# Mutating a minibinder against tRNA (guanine(46)-N(7))-methyltransferase

The target was tRNA (guanine(46)-N(7))-methyltransferase from Bacteroidota.

Target sequence: MIKKTYIKNAKLKWFESDTVFDALYPINIQTLAKKHWTPIDVAKTAAEFLAIEPNSKILDIGSGVGKFCLTAAFFHPNNLFFGIEQRENLVEIAKQTQLKLGLKNILFMCGNVMEVDFSAYNHFYFYNAFFENIAGTDKIDEDIPYSIQKYNTYNLFLNKQLQKKPAGTRLVTFHSLENEVPKNFMLVDAKMDNLLKFWIKTS

Starting minibinder: MKTRAERGLDKLVEGAEETGEVETNLSVLRDIARILLEKMRRGEYGEYVRDYSSVEELEELFDRYEERLREVRERLR

Computed backbone of the complex, before any changes:
Amino acid sequence: MIKKTYIKNAKLKWFESDTVFDALYPINIQTLAKKHWTPIDVAKTAAEFLAIEPNSKILDIGSGVGKFCLTAAFFHPNNLFFGIEQRENLVEIAKQTQLKLGLKNILFMCGNVMEVDFSAYNHFYFYNAFFENIAGTDKIDEDIPYSIQKYNTYNLFLNKQLQKKPAGTRLVTFHSLENEVPKNFMLVDAKMDNLLKFWIKTS
Amino acid sequence: MKTRAERGLDKLVEGAEETGEVETNLSVLRDIARILLEKMRRGEYGEYVRDYSSVEELEELFDRYEERLREVRERLR
Repeated sequence: MIKKTYIKNAKLKWFESDTVFDALYPINIQTLAKKHWTPIDVAKTAAEFLAIEPNSKILDIGSGVGKFCLTAAFFHPNNLFFGIEQRENLVEIAKQTQLKLGLKNILFMCGNVMEVDFSAYNHFYFYNAFFENIAGTDKIDEDIPYSIQKYNTYNLFLNKQLQKKPAGTRLVTFHSLENEVPKNFMLVDAKMDNLLKFWIKTS
Repeated sequence: MKTRAERGLDKLVEGAEETGEVETNLSVLRDIARILLEKMRRGEYGEYVRDYSSVEELEELFDRYEERLREVRERLR
């Protein structure tokens, strides 16, 4: 039971490919997009799973330049999408792109995810770009342990917050580690060689 | 040894016993069943249902868990 998009004309073409969509961004952001932003097809597939109820609130944890939220909001006008991102310049780019696309069902927030009230949201999207950066690291001994400790602190916080959500809470993870998702989330689907995973909380 | 699906679905039953939220957990069970059965009928089941060889086996799993949740409802009356 797939909801139909209500925006069919010129703006639909922006979502035909990542190359076309990324042209909405400044040129320096386009060169970063290949490794750091949610691909359009991933965002469409994730949003289809998360936008299950009308008026539900979906939080993108680490929203970057907003590509998930922008895509999801375009195809799901009856849902509300929220992005939390620490990097102010990325949040501003996301907001400007939202204005260009005329999308009204998005709020981009600049801040630390550890200060977010997870009770305000129904379902969640998480793209762990941080893991890819660690996996390719040079050997800088003291910096490496500190980066891993920060990563673990964020993951413990996210795990605890997701554990508090009720049964039926939906989560999509892209490039996640197995220990980032609480044990009470059941894997119900996986795509892209298990890089894109679909979870429903069972307790 | 329990399957991944069984371990997840046990939590729905345990949660309903603990919270009394049986109707919510029945709704969640039916959502999960719809997703997994549809994928298996299309031949798209992978590692997440790898312990089941047929749609009928998976249907039996969900029927068992629905019955367990109904039993919790009866005990709470």

All structures and binding outcomes here were computed predictions, and none was measured experimentally.

## Candidate 1: L36A

The starting design was the first parent. Its L36, in helix 2, rested against the target's V188. Shortening it to alanine was predicted to weaken binding greatly, and the binder could no longer be placed reliably. A methyl group was probably too short to cover the valine.

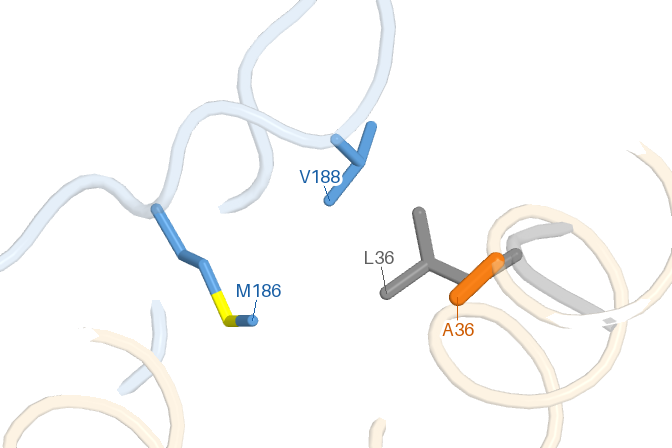
L36A beside target M186 and V188, with the old side chain gray, the new one orange and target residues blue. The close-ups each come from a single predicted structure, whose polar contacts are dashed; only those that persist from model to model count as bonds in the text.

## Candidate 2: R4D and I35K

The binder's R4, in helix 1, had no consistent partner, while I35, in helix 2, lay against target V188. Together the mutations gave a large predicted loss, leaving the docking uncertain. Putting a charge on a hydrophobic contact was the likelier cause, though R4D was not tested separately.

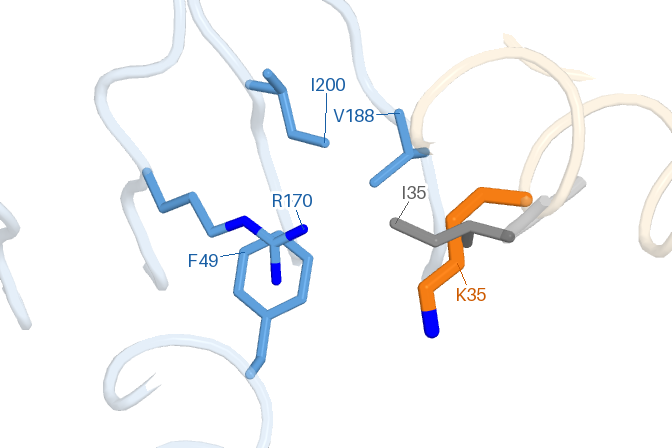
I35K with target F49, R170, V188 and I200.

## Candidate 3: I32V and E47L

I32, in binder helix 2, nestled among target M186, V188 and I200; the loop residue E47 made no lasting contact. This candidate was predicted to bind far more weakly and had no dependable placement. Valine, one carbon smaller, may have underfilled the patch, but E47L could also have contributed.

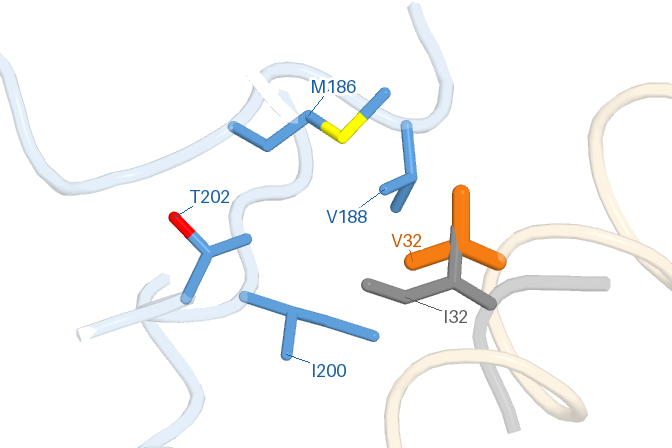
I32V with target M186, V188, I200 and T202.

## Candidate 4: L36Y

Tyrosine replaced the binder leucine that met target V188. The result was a large predicted gain, and this candidate became the parent. Y36 covered both M186 and V188 and hydrogen-bonded to the backbone of target L187. Tyrosine plausibly suited this strand because its ring could cover greasy side chains while its hydroxyl reached the main chain.

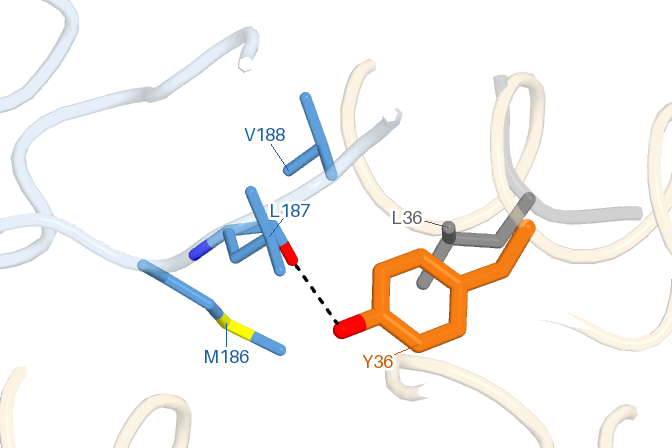
L36Y with target M186, L187 and V188.

## Candidate 5: I32L

Binder I32, still touching target M186, V188 and I200, was exchanged for its isomer. Predicted binding weakened sharply, and no convincing complex emerged. Leucine is similarly hydrophobic but branches one carbon farther out, so the site seemed to select for shape.

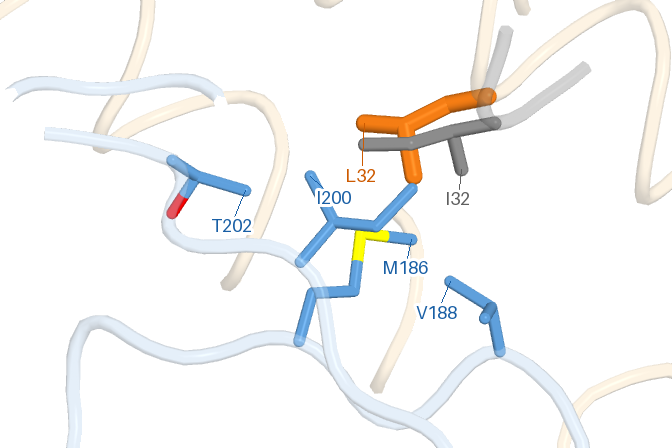
I32L with target M186, V188, I200 and T202.

## Candidate 6: R4K and Y36M

In this parent, R4 formed a salt bridge with target E178, and Y36 engaged target M186, V188 and the L187 backbone. The pair was predicted to weaken binding. K4 found no regular partner, and M36 kept the hydrophobic contacts without the hydrogen bond. The binder's Y48 also shifted, losing its hydrogen bond to target D189. Any of these lost polar links could have mattered.

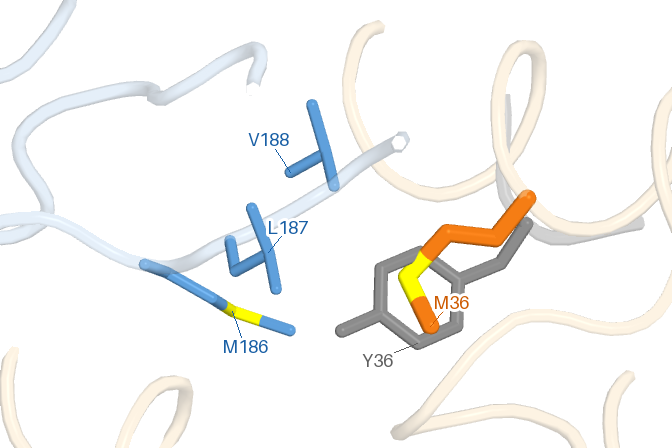
Y36M with target M186, L187 and V188.

## Candidate 7: D31H and K39Q

Both mutations fell in binder helix 2, where D31 paired with target R170, and K39 paired with target D189 while lying near the like-charged K191. A large predicted loss followed, with no trustworthy binding mode. Removing the charges that complemented the target on either side of the hydrophobic patch was a plausible cause, though their shares could not be separated.

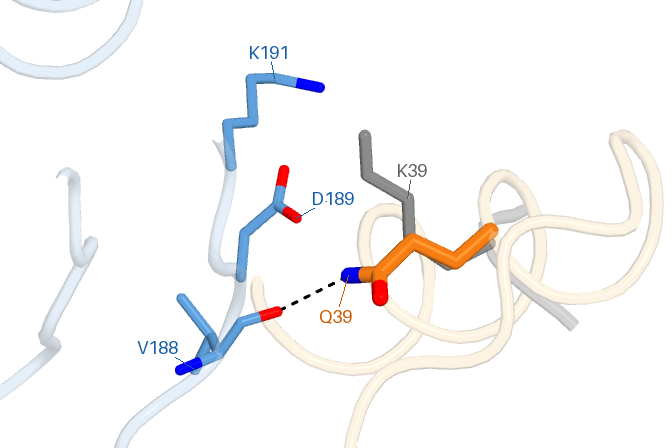
K39Q with target V188, D189 and K191.

## Candidate 8: R4Q and Y48F

Binder R4 bridged to target E178, while Y48, in a loop, lay along target L187, V188 and D189 and hydrogen-bonded to the aspartate. The candidate was predicted to bind more weakly. Q4 only grazed L187, and F48 retained V188 and D189 but lacked the hydrogen bond. As in candidate 6, the loss coincided with a broken E178 salt bridge, again alongside other changes.

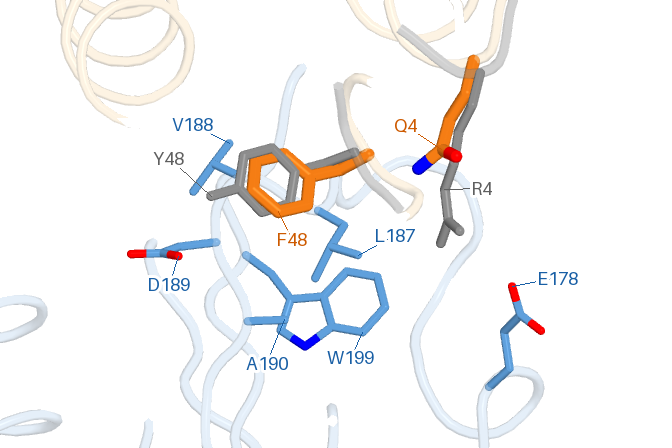
Y48F and R4Q with target E178, L187, V188, D189, A190 and W199.

## Candidate 9: A5L

A5, in binder helix 1, just brushed target M186. Enlarging it to leucine produced a large predicted loss. L5 did settle against M186, but binder K11 lost target N184 and binder Y48 lost target V188. The extra bulk may have nudged the binder out of position, trading a local contact for a poorer overall fit.

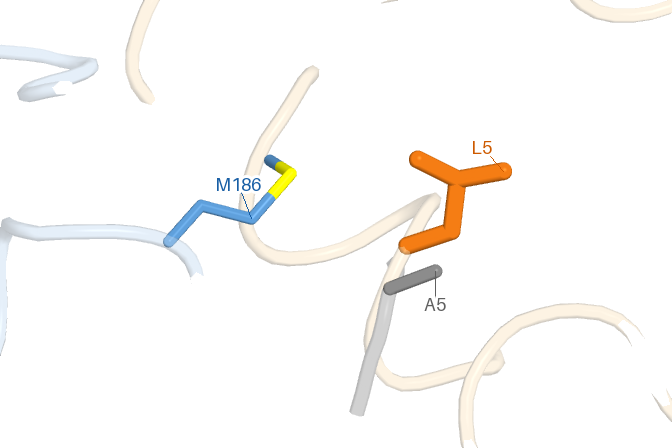
A5L beside target M186.

## Candidate 10: I35R and E47D

The binder's I35 touched target V188, and its E47 sat near the similarly charged target E178. With both mutated, binding was predicted to be much weaker. R35 reached target F49 as well as V188 but brought its charge close to target R170, while D47 skimmed target N194. Repulsion from R170 could explain this result and the one with lysine at 35, although neither mutation was tested alone.

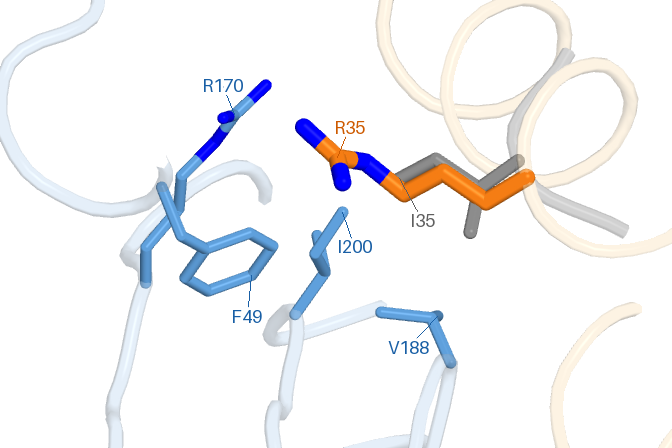
I35R with target F49, R170, V188 and I200.

## Candidate 11: K39M and Y48L

Binder K39 supplied a salt bridge to target D189, and Y48 hydrogen-bonded to that residue while covering L187 and V188. The combination was a predicted loss. M39 made only glancing contact with V188 and D189, whereas L48 preserved the tyrosine's packing. Neither new side chain could satisfy the target's carboxylate, a likely cost.

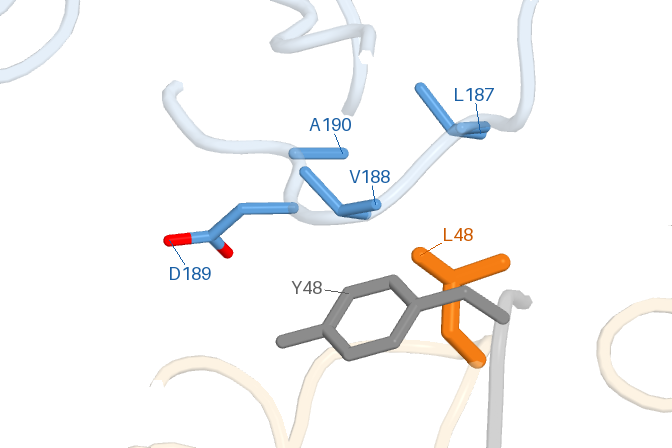
Y48L with target L187, V188, D189 and A190.

## Candidate 12: A5Y and Y48M

In the parent, A5 lightly touched target M186 and Y48 spanned target L187 to D189. These mutations were predicted to weaken binding severely, and the binder's position became uncertain. Crowding at position 5 would fit the earlier A5L result, though a contribution from M48 remained possible.

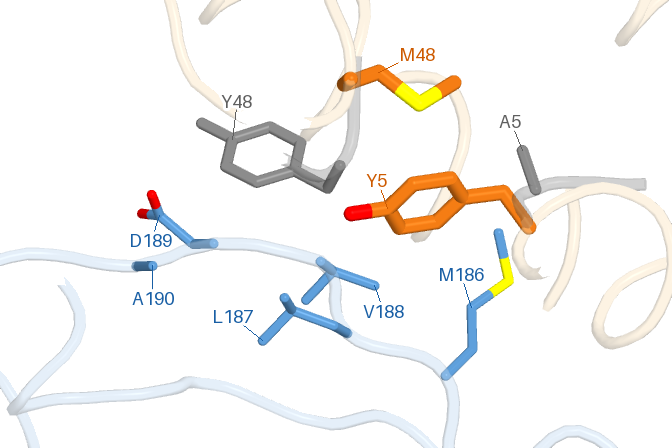
Y48M and A5Y, laid onto the parent's pose, with target M186, L187, V188, D189 and A190.

## Candidate 13: Y48L

Here binder Y48, with its packing along target L187 to D189 and its hydrogen bond to D189, was mutated alone. Predicted binding was essentially unchanged, and the parent was kept. L48 touched the same residues without the hydrogen bond, suggesting that the hydroxyl was dispensable. This pointed to K39M as the likelier cause of the loss in candidate 11.

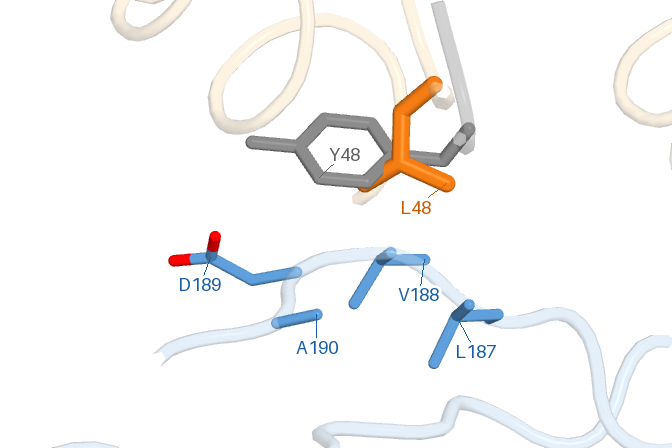
Y48L with target L187, V188, D189 and A190.

## Candidate 14: G8Q and T24K

G8, in binder helix 1, made a backbone hydrogen bond to target T202, and T24, in helix 2, grazed target A167. The candidate was predicted to bind more tightly and became the parent, carrying Y36 with it. Q8 hydrogen-bonded to T202 and the backbone of target K183 and leaned on M186, whereas K24 only brushed target P166 and A167. Glutamine's amide seemed well suited to these polar loop groups, but the gain belonged to the pair.

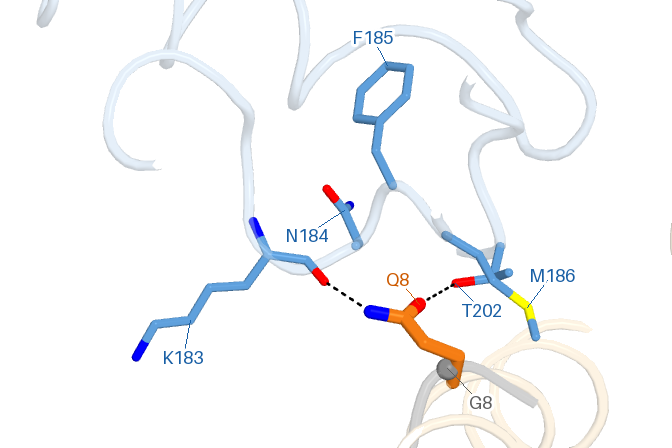
G8Q with target K183, N184, F185, M186 and T202.

## Candidate 15: Y36L

This mutation returned binder Y36, which touched target M186, V188 and the L187 backbone, to leucine. It made little difference to predicted binding, and the parent retained tyrosine. L36 contacted only V188, and binder L9 also lost M186. The contacts did not explain why the earlier large advantage had disappeared; perhaps Q8 and K24 had made the interface less dependent on it.

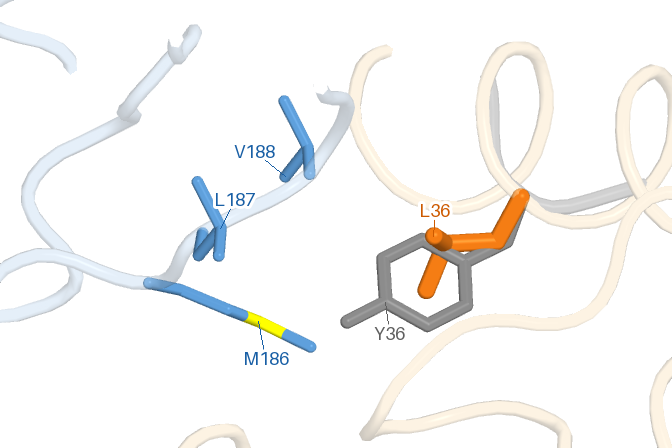
Y36L with target M186, L187 and V188.

## Candidate 16: L12Q and I35S

L12, in binder helix 1, sat against target T202 and shared a main-chain hydrogen bond with it, while I35 covered target V188. Making both polar brought a large predicted loss and no reliable complex. Glutamine could in principle have kept the backbone bond, so lost hydrophobic packing at either position was the likelier reason.

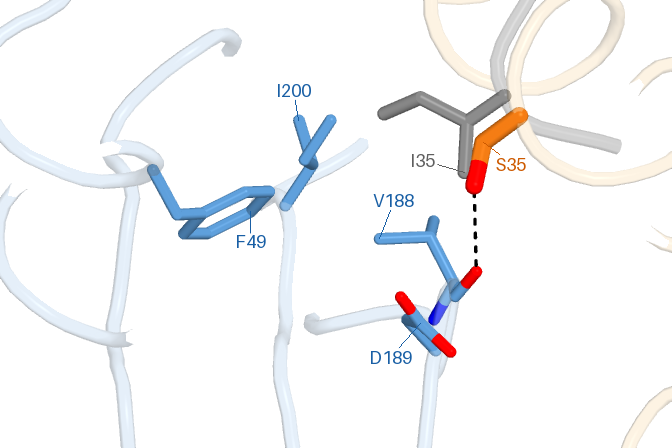
I35S with target F49, V188, D189 and I200.

## Candidate 17: V49I

The binder's loop residue V49 had no persistent contact with the target. Isoleucine left predicted binding about where it was, and was not carried forward. I49 likewise stayed clear of the target, so the added carbon presumably had nothing there to engage.

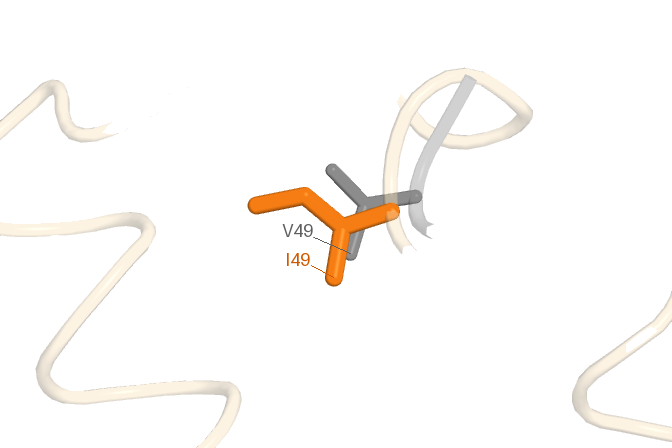
V49I, with no target residue near enough to be drawn.

## Candidate 18: I32N

Asparagine replaced the binder isoleucine set among target M186, V188 and I200. The candidate was predicted to bind much more weakly, with no well-defined docking. An amide would probably have been left unsatisfied against these nonpolar side chains, besides lacking isoleucine's shape.

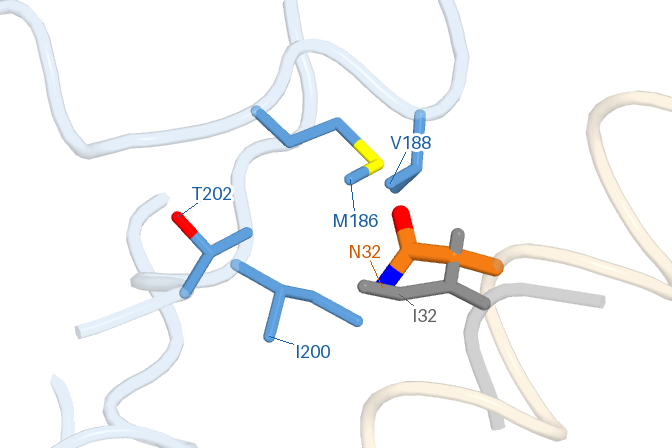
I32N with target M186, V188, I200 and T202.

## The final design and the target's preferences

The best design was candidate 14, carrying G8Q, T24K and L36Y. It was predicted to bind far more tightly than the starting design, through a confidently modelled interface.

Final minibinder: MKTRAERQLDKLVEGAEETGEVEKNLSVLRDIARIYLEKMRRGEYGEYVRDYSSVEELEELFDRYEERLREVRERLR

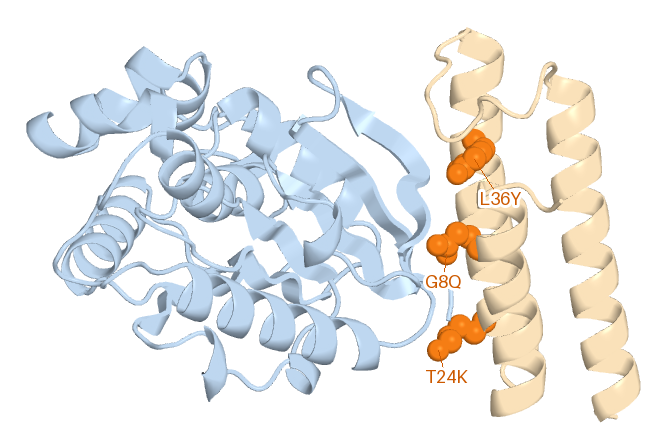
The final complex, with the target pale blue, the binder pale orange and side chains that differ from the start as orange spheres.

The predictions favored hydrophobic cover from binder helix 2 over the target's M186, V188 and I200. Position 32 wanted isoleucine, with even leucine disfavored, and every candidate with a polar or charged residue at 35 fared poorly. Position 36 needed bulk: tyrosine added a backbone hydrogen bond, although leucine did about as well once Q8 and K24 were present. At 48, tyrosine and leucine served similarly along the target's strand.

Around that core, the predictions favored keeping binder R4, D31 and K39 opposite target E178, R170 and D189, respectively, though none was mutated alone. They also favored Q8, introduced with K24, and an intact L12 against the loop containing target T202. The changes to avoid were bulk at binder position 5, a positive charge at 35 near target R170, and small or polar side chains over the hydrophobic patch.